Scientist: The starting design is an 88-residue minibinder against a bacterial STAS/SEC14 domain-containing protein.

Target: MMEVIEDLPDGVVGIASKGRITKADYDKIVIPTIEGALKTHDKISVLFHLEDIEGMELSAMWEDTAFGLKHWSDFKRLALVSDVEWVSGMTAFFGWMIPAEVKTFKEKDVAAAREWVCTGH

Starting design: SRLFRRKLNDFLDKLDPVVETWEAGYHDEAVRMLKNVAREFGLAKYIPEAERIIKNAKDPDIGFHQALLYLTGHYIGILMAEEAAANQ

Predicted structure:
Amino acid sequence: MMEVIEDLPDGVVGIASKGRITKADYDKIVIPTIEGALKTHDKISVLFHLEDIEGMELSAMWEDTAFGLKHWSDFKRLALVSDVEWVSGMTAFFGWMIPAEVKTFKEKDVAAAREWVCTGH
Amino acid sequence: SRLFRRKLNDFLDKLDPVVETWEAGYHDEAVRMLKNVAREFGLAKYIPEAERIIKNAKDPDIGFHQALLYLTGHYIGILMAEEAAANQ
């Protein structure tokens, strides 16, 4: 289940998710929200708050990867908030592969993640 | 560059049906398709390690995604080298 996080500055998108992450979640929430923001901004920052994740479909993992790479230069900062260990591997890949600043935060540090991702907006 | 973006997007698009085949439960066929895409895009020498990543993973879905990341990272490396040479 996914929902948009409110009360973020122009140019910052927030998405919160719980439980199992599916391709449908990406198609219905993530992609439209990000592409919508890119209609009025050349670069955006994104906060992903991944709370109590019970897994992720391979098709969602791949869509996240492919979408991120197709928008190679459209991101300024990416903050991922999760206590789940495999999230670090995704962060390392994107931090190396794209010019955006990419950081992972633990659940207890969600306020710091929100502040960091909004910096400069 | 536009050529870099086109080549990367072509590669990423070729992997979509591979992922769909894996999600449908046809893992051996998806691996064969992955190897064919790798050969098409000049990644044949990386196929053995991609297969090891898949074979050794405790969670099969995470392992397959890691193999996709491994091959994608190498393809991006090839594209970066090509762009650097073209800009000399």

How does it sit?

Colleague: The structures and outcomes here all come from computation, with no experimental test. The binder lays its first and fourth helices against a mostly helical face of the target. Binder Leu12, Leu15, Val19, His65 and Leu68 surround target Trp62, and binder Asp16 hydrogen-bonds to it. Target Leu58 and Ser59 lie to one side, and target Leu69 and Lys70 to the other. The fourth helix also reaches target Met90, Phe93 and Met97.

Scientist: What does Glu23→Ala do, on the binder's first helix?

Colleague: Predicted binding is about the same, so the starting design remains the best design so far. Glu23 touches target Leu58 and hydrogen-bonds to target Ser59, but also sits near the like charge of target Glu57. Alanine only grazes Ser59. Relief from repulsion may offset the lost contacts.

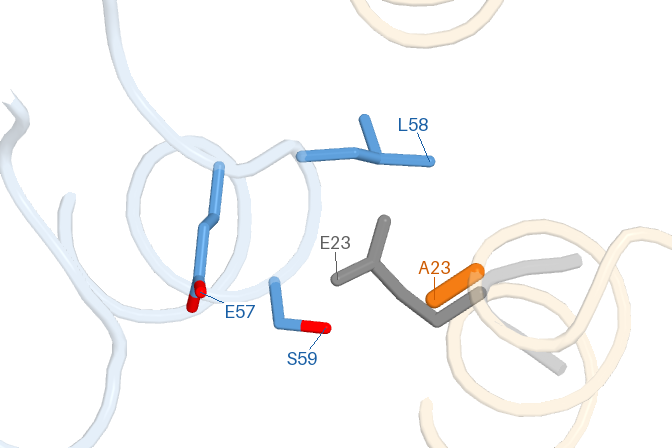
Glu23→Ala beside target Glu57, Leu58 and Ser59, with the old side chain gray, the new one orange and target residues blue. Throughout, dashed lines are the polar contacts of just the one model drawn; some don't hold up in repeat predictions, and the text doesn't count them.

Scientist: And Val19→His, one turn back along that helix?

Colleague: That mutant is a far poorer predicted binder. Valine nestles among target Leu58, Ser59 and Trp62, and with histidine the complex cannot be modelled reliably. A larger, polar ring probably fits this greasy spot badly.

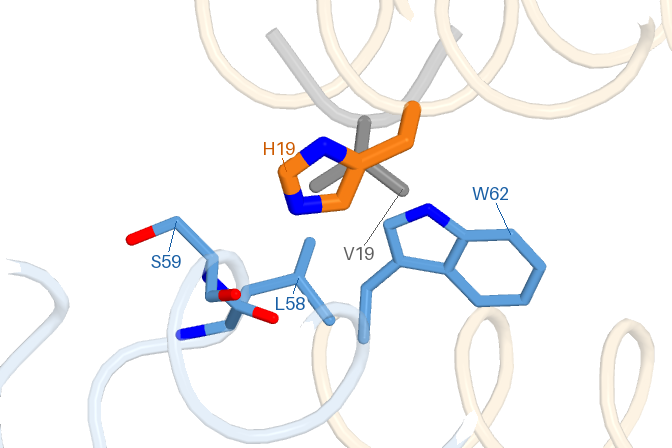
Val19→His with target Leu58, Ser59 and Trp62.

Scientist: What about Glu23→Asp with Leu68→Met, on the fourth helix?

Colleague: The pair is computed to be unfavorable. The shorter aspartate hydrogen-bonds to the side chain and backbone of target Ser59 but leaves target Leu58, while methionine still meets target Trp62. Elsewhere, binder Asp16 loses its bond to Trp62, and binder Asp61 parts from Leu58. Either swap could be responsible.

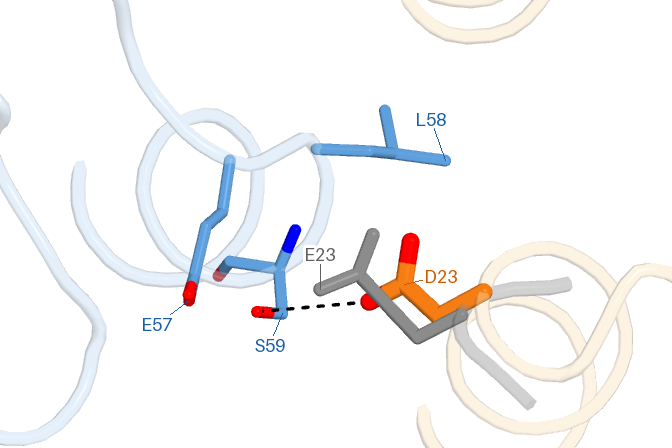
Glu23→Asp near target Glu57, Leu58 and Ser59.

Scientist: How does Asp16→Glu fare together with Val19→Tyr?

Colleague: It is predicted to be very damaging. Both original residues engage target Trp62, and the mutant has no dependable placement on the target. A longer acid might misalign the hydrogen bond, or tyrosine might crowd valine's niche, but the effects can't be separated.

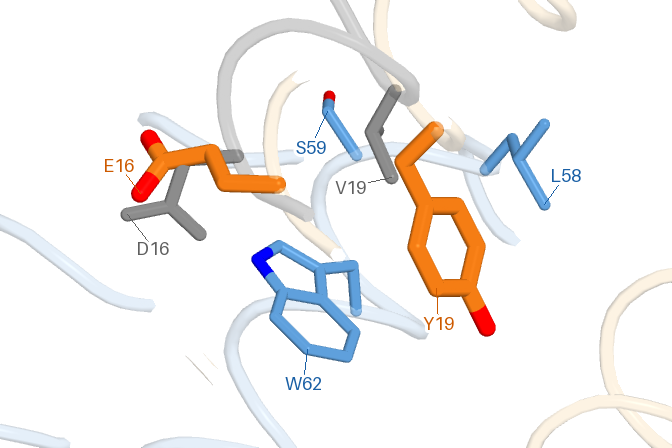
Val19→Tyr and Asp16→Glu with target Leu58, Ser59 and Trp62.

Scientist: Earlier in that helix, what of Arg5→Tyr with Leu12→Ile?

Colleague: This is a poorer predicted binder. Arginine hydrogen-bonds to the backbone of target Leu69 and Lys70, whereas tyrosine rests against target Trp72. Isoleucine keeps target Trp62 and Leu69 but exchanges Lys70 for Ala66. Both positions let go of Lys70, which may explain the drop.

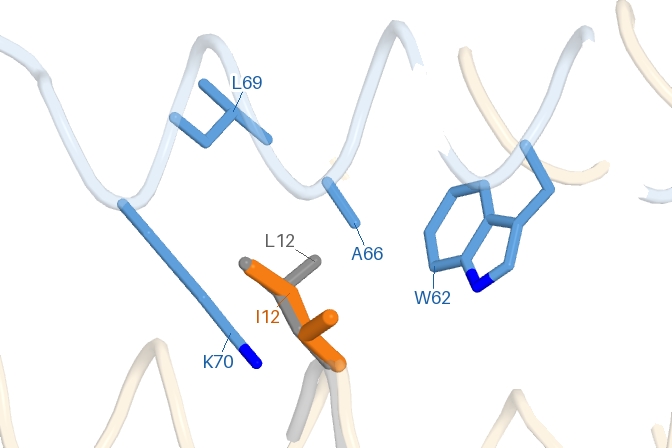
Leu12→Ile among target Trp62, Ala66, Leu69 and Lys70.

Scientist: What happens when the charge is reversed, with Glu23→Lys?

Colleague: The swap is computed to be strongly unfavorable. Lysine might seem a natural partner for target Glu57, yet no convincing complex emerges. It can't accept a hydrogen bond from target Ser59, but neither can alanine, so its length or positive charge is the likelier trouble.

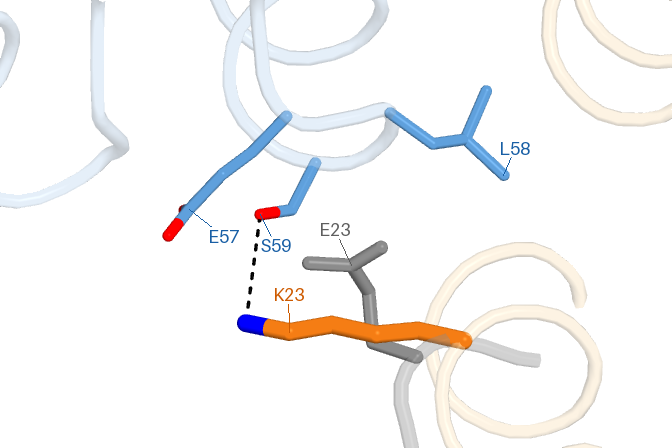
Glu23→Lys beside target Glu57, Leu58 and Ser59.

Scientist: And Asp61→Phe, on the fourth helix?

Colleague: That gives a much poorer predicted binder. Aspartate touches only target Leu58, while the ring spreads over target Met56, Glu57, Leu58 and Met61. Meanwhile, binder Asp16 loses its bond to target Trp62, and binder Glu23 shifts off Leu58. The added bulk may nudge the interface out of register, so broader contact needn't mean a better fit.

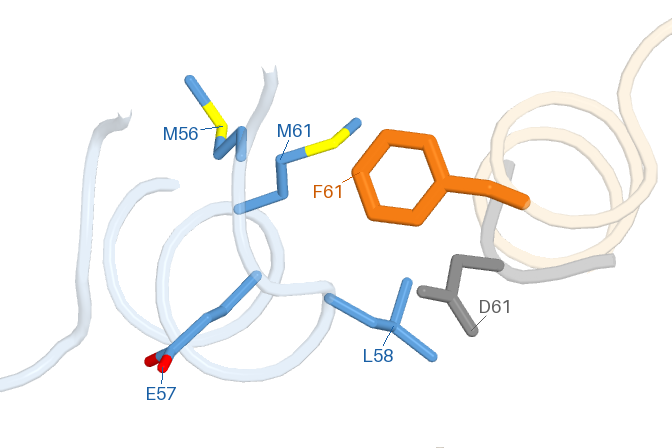
Asp61→Phe against target Met56, Glu57, Leu58 and Met61.

Scientist: What does Glu23→Tyr do?

Colleague: It is predicted to be severely damaging. Glutamate's contacts with target Leu58 and Ser59 give way to an uncertain binding arrangement. Since alanine is tolerated and lysine is not, this position may have little room for anything longer or bulkier than glutamate.

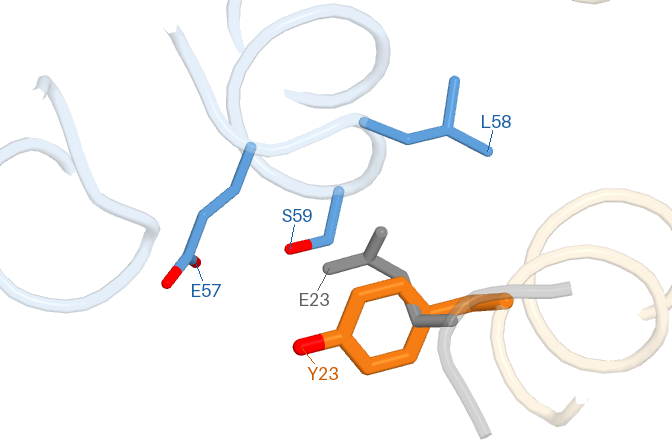
Glu23→Tyr beside target Glu57, Leu58 and Ser59.

Scientist: How about Phe64→His with Ile76→His, both on the fourth helix?

Colleague: Together they are computed to be unfavorable. His64 loses phenylalanine's hold on target Leu58, and His76 keeps target Met97 but gives up target Leu69. Binder Val19 and His65 also slip off Leu58, and His65 loses its bond to the backbone of target Met61. Polar rings probably cover these hydrophobic patches less well, though neither swap is isolated.

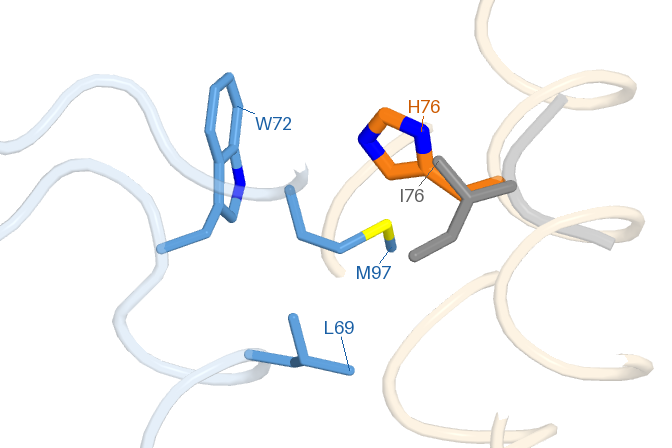
Ile76→His near target Leu69, Trp72 and Met97.

Scientist: What comes of Val19→Asn?

Colleague: The mutant is a far poorer predicted binder. Valine's seat against target Leu58, Ser59 and Trp62 is replaced by no trustworthy arrangement. Asparagine is fairly small, so I suspect the cost lies in burying a polar amide.

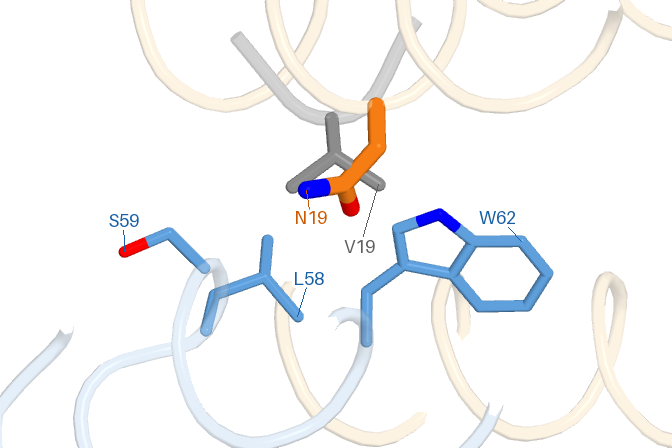
Val19→Asn with target Leu58, Ser59 and Trp62.

Scientist: And removing the first-helix charge with Asp13→Ala?

Colleague: That is predicted to be damaging. Aspartate forms a salt bridge with target Lys70, and alanine makes no lasting contact. Binder Leu12 also loses touch with that lysine, suggesting the charge pair holds its flexible side chain in place.

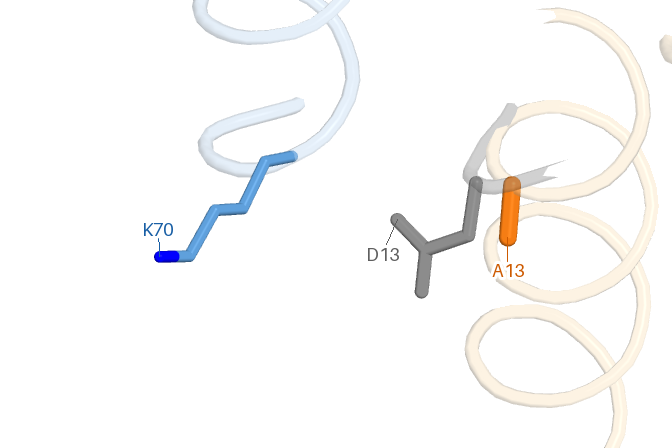
Asp13→Ala opposite target Lys70.

Scientist: What about Val19→Thr, which keeps roughly the same shape?

Colleague: It is computed to be highly unfavorable. Threonine retains target Trp62 but loses target Leu58 and Ser59. Binder Glu23 also stops lying against those residues, though it gains a bond to the Ser59 backbone. With just a hydroxyl replacing a methyl, this is good evidence that the spot needs a nonpolar side chain.

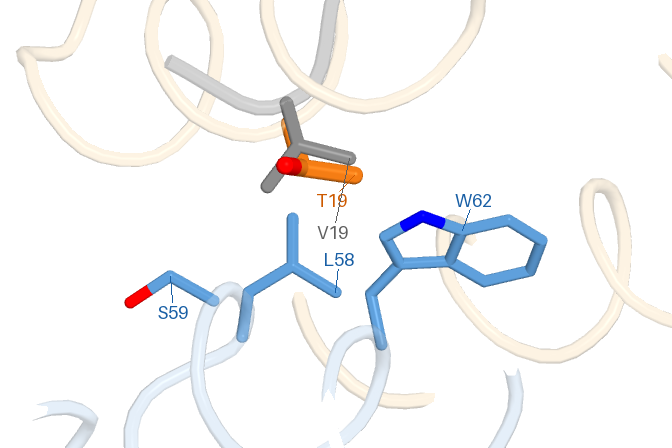
Val19→Thr with target Leu58, Ser59 and Trp62.

Scientist: How does Asn9→Glu fare, on the first helix?

Colleague: It is predicted to be neutral, and isn't kept. Asparagine just brushes target Lys70, while glutamate lies against it, and binder Leu12 picks up target Ala66. No new salt bridge appears despite the opposite charges, which may be why little changes.

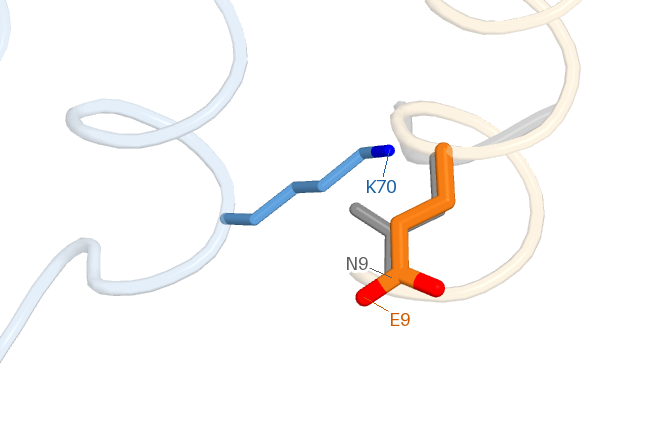
Asn9→Glu beside target Lys70.

Scientist: And Leu12→Phe?

Colleague: Phenylalanine there makes a much poorer predicted binder. Leucine fits between target Trp62, Leu69 and Lys70, and the mutant can't be placed with any certainty. Both side chains are hydrophobic, so the rigid ring's size and shape are the probable obstacle.

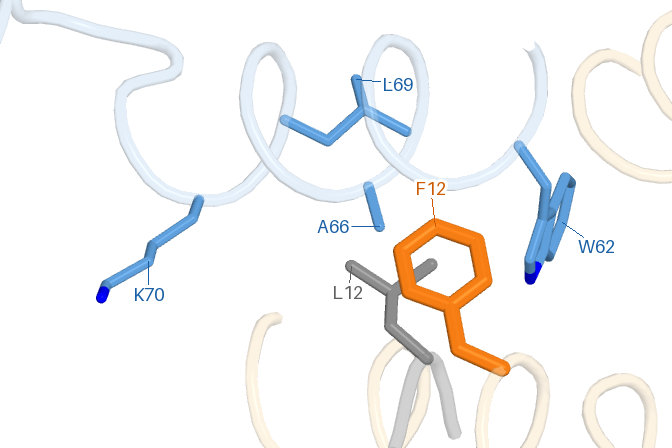
Leu12→Phe among target Trp62, Ala66, Leu69 and Lys70.

Scientist: What does Asn9→Phe do?

Colleague: It is computed to be favorable, and this mutant becomes the best design so far. Asparagine's glancing contact becomes a ring resting on target Lys70. Glutamate reaches that lysine too, without benefit, so the gain plausibly comes from a broad nonpolar face covering the lysine's hydrocarbon stem.

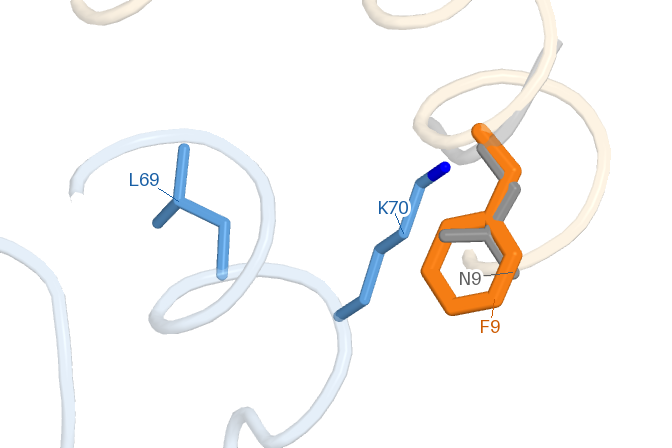
Asn9→Phe near target Leu69 and Lys70.

Scientist: With Phe9 in place, what about Gly73→Lys on the fourth helix?

Colleague: That is a better predicted binder, so Lys73 is carried forward too. Glycine scarcely reaches target Phe93 and Met97, whereas lysine extends to target Trp96. Its long chain can cover hydrophobic surface, and replacing glycine may also steady the helix.

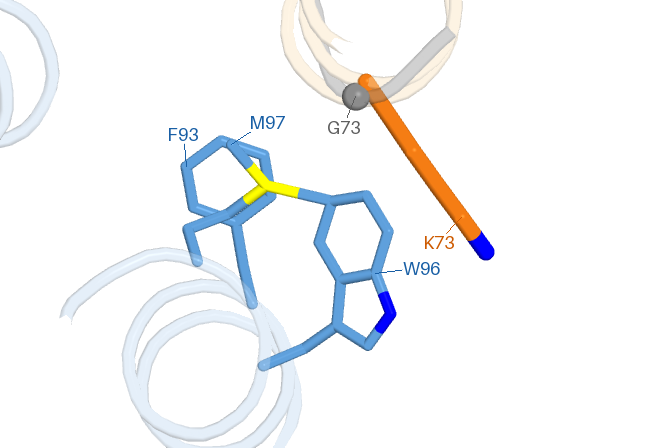
Gly73→Lys near target Phe93, Trp96 and Met97.

Scientist: What happens with Asp16→His?

Colleague: The swap is predicted to be very damaging against the best design so far. The hydrogen bond to target Trp62 disappears, and histidine finds no stable partner. Binder Leu12 also leaves target Lys70, and binder Ile76 leaves target Leu69. A short carboxylate seems well placed to accept the tryptophan's ring NH and keep the helices aligned.

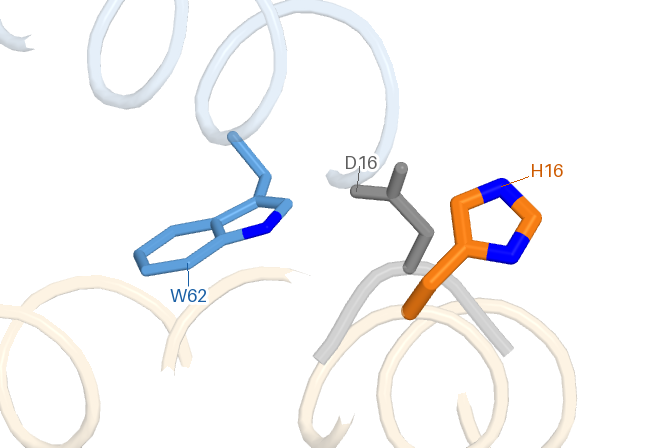
Asp16→His opposite target Trp62.

Scientist: And Phe64→Leu?

Colleague: It is predicted to be tolerated, with no real gain, so Phe64 stays. Leucine still meets target Leu58, although binder His65 no longer does. Hydrophobic cover appears to be enough here, with or without a ring.

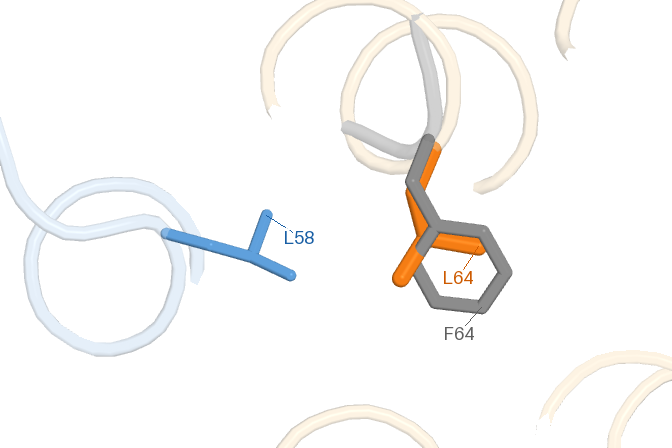
Phe64→Leu against target Leu58.

Scientist: How about Trp22→Phe on the binder's first helix with Leu69→Gln on its fourth?

Colleague: The pair is predicted to be advantageous, and both swaps are kept. Phe22 touches target Leu58 as tryptophan does, though binder His65 loses that contact. Binder Leu69 lies against target Thr65 and Phe93. Glutamine keeps Phe93, adds target Met90, and hydrogen-bonds to Thr65 and the Met90 backbone. Those bonds could repay the cost of burying an amide, but neither swap can be credited alone.

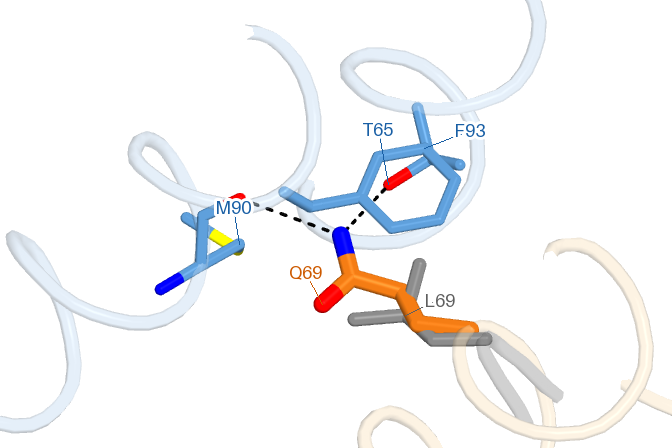
Binder Leu69→Gln among target Thr65, Met90 and Phe93.

Scientist: Which design is best overall?

Colleague: The one combining Asn9→Phe, Trp22→Phe, Leu69→Gln and Gly73→Lys. It is a far better predicted binder than the start, with a confidently modelled interface.

Final design: SRLFRRKLFDFLDKLDPVVETFEAGYHDEAVRMLKNVAREFGLAKYIPEAERIIKNAKDPDIGFHQALQYLTKHYIGILMAEEAAANQ

Here binder Lys73 rests on target Met97 rather than Trp96, and Arg5 is no longer among the binder's contacts. Binder Ile62 meets target Trp86, and binder Thr72 meets target Phe93.

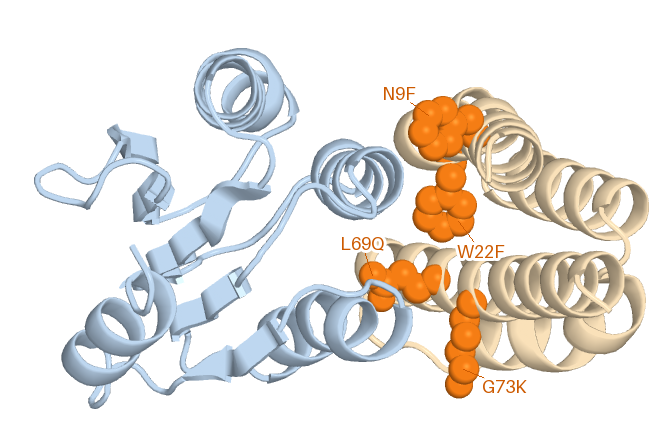
The final complex, with the target pale blue, the binder pale orange and the side chains that differ from the start as orange spheres.

Scientist: So what does this target want from a binder?

Colleague: The predictions favor a close-fitting hydrophobic surround for target Trp62, with valine at binder position 19, leucine at 12 and Asp16 supplying the hydrogen bond. Binder Leu15, His65 and Leu68 complete that surround. At target Lys70, they favor an acid at binder position 13 and a nonpolar ring at 9. Target Leu58 suits hydrophobic cover from binder positions 22 and 64. Toward target Met90, Phe93 and Met97, they favor lysine over glycine at binder position 73 and, at least alongside Phe22, a hydrogen-bonding glutamine at 69.

They disfavor polar or larger residues at binder position 19, phenylalanine at 12 or 61, lysine or tyrosine at 23, and giving up the aspartate at 13 or 16.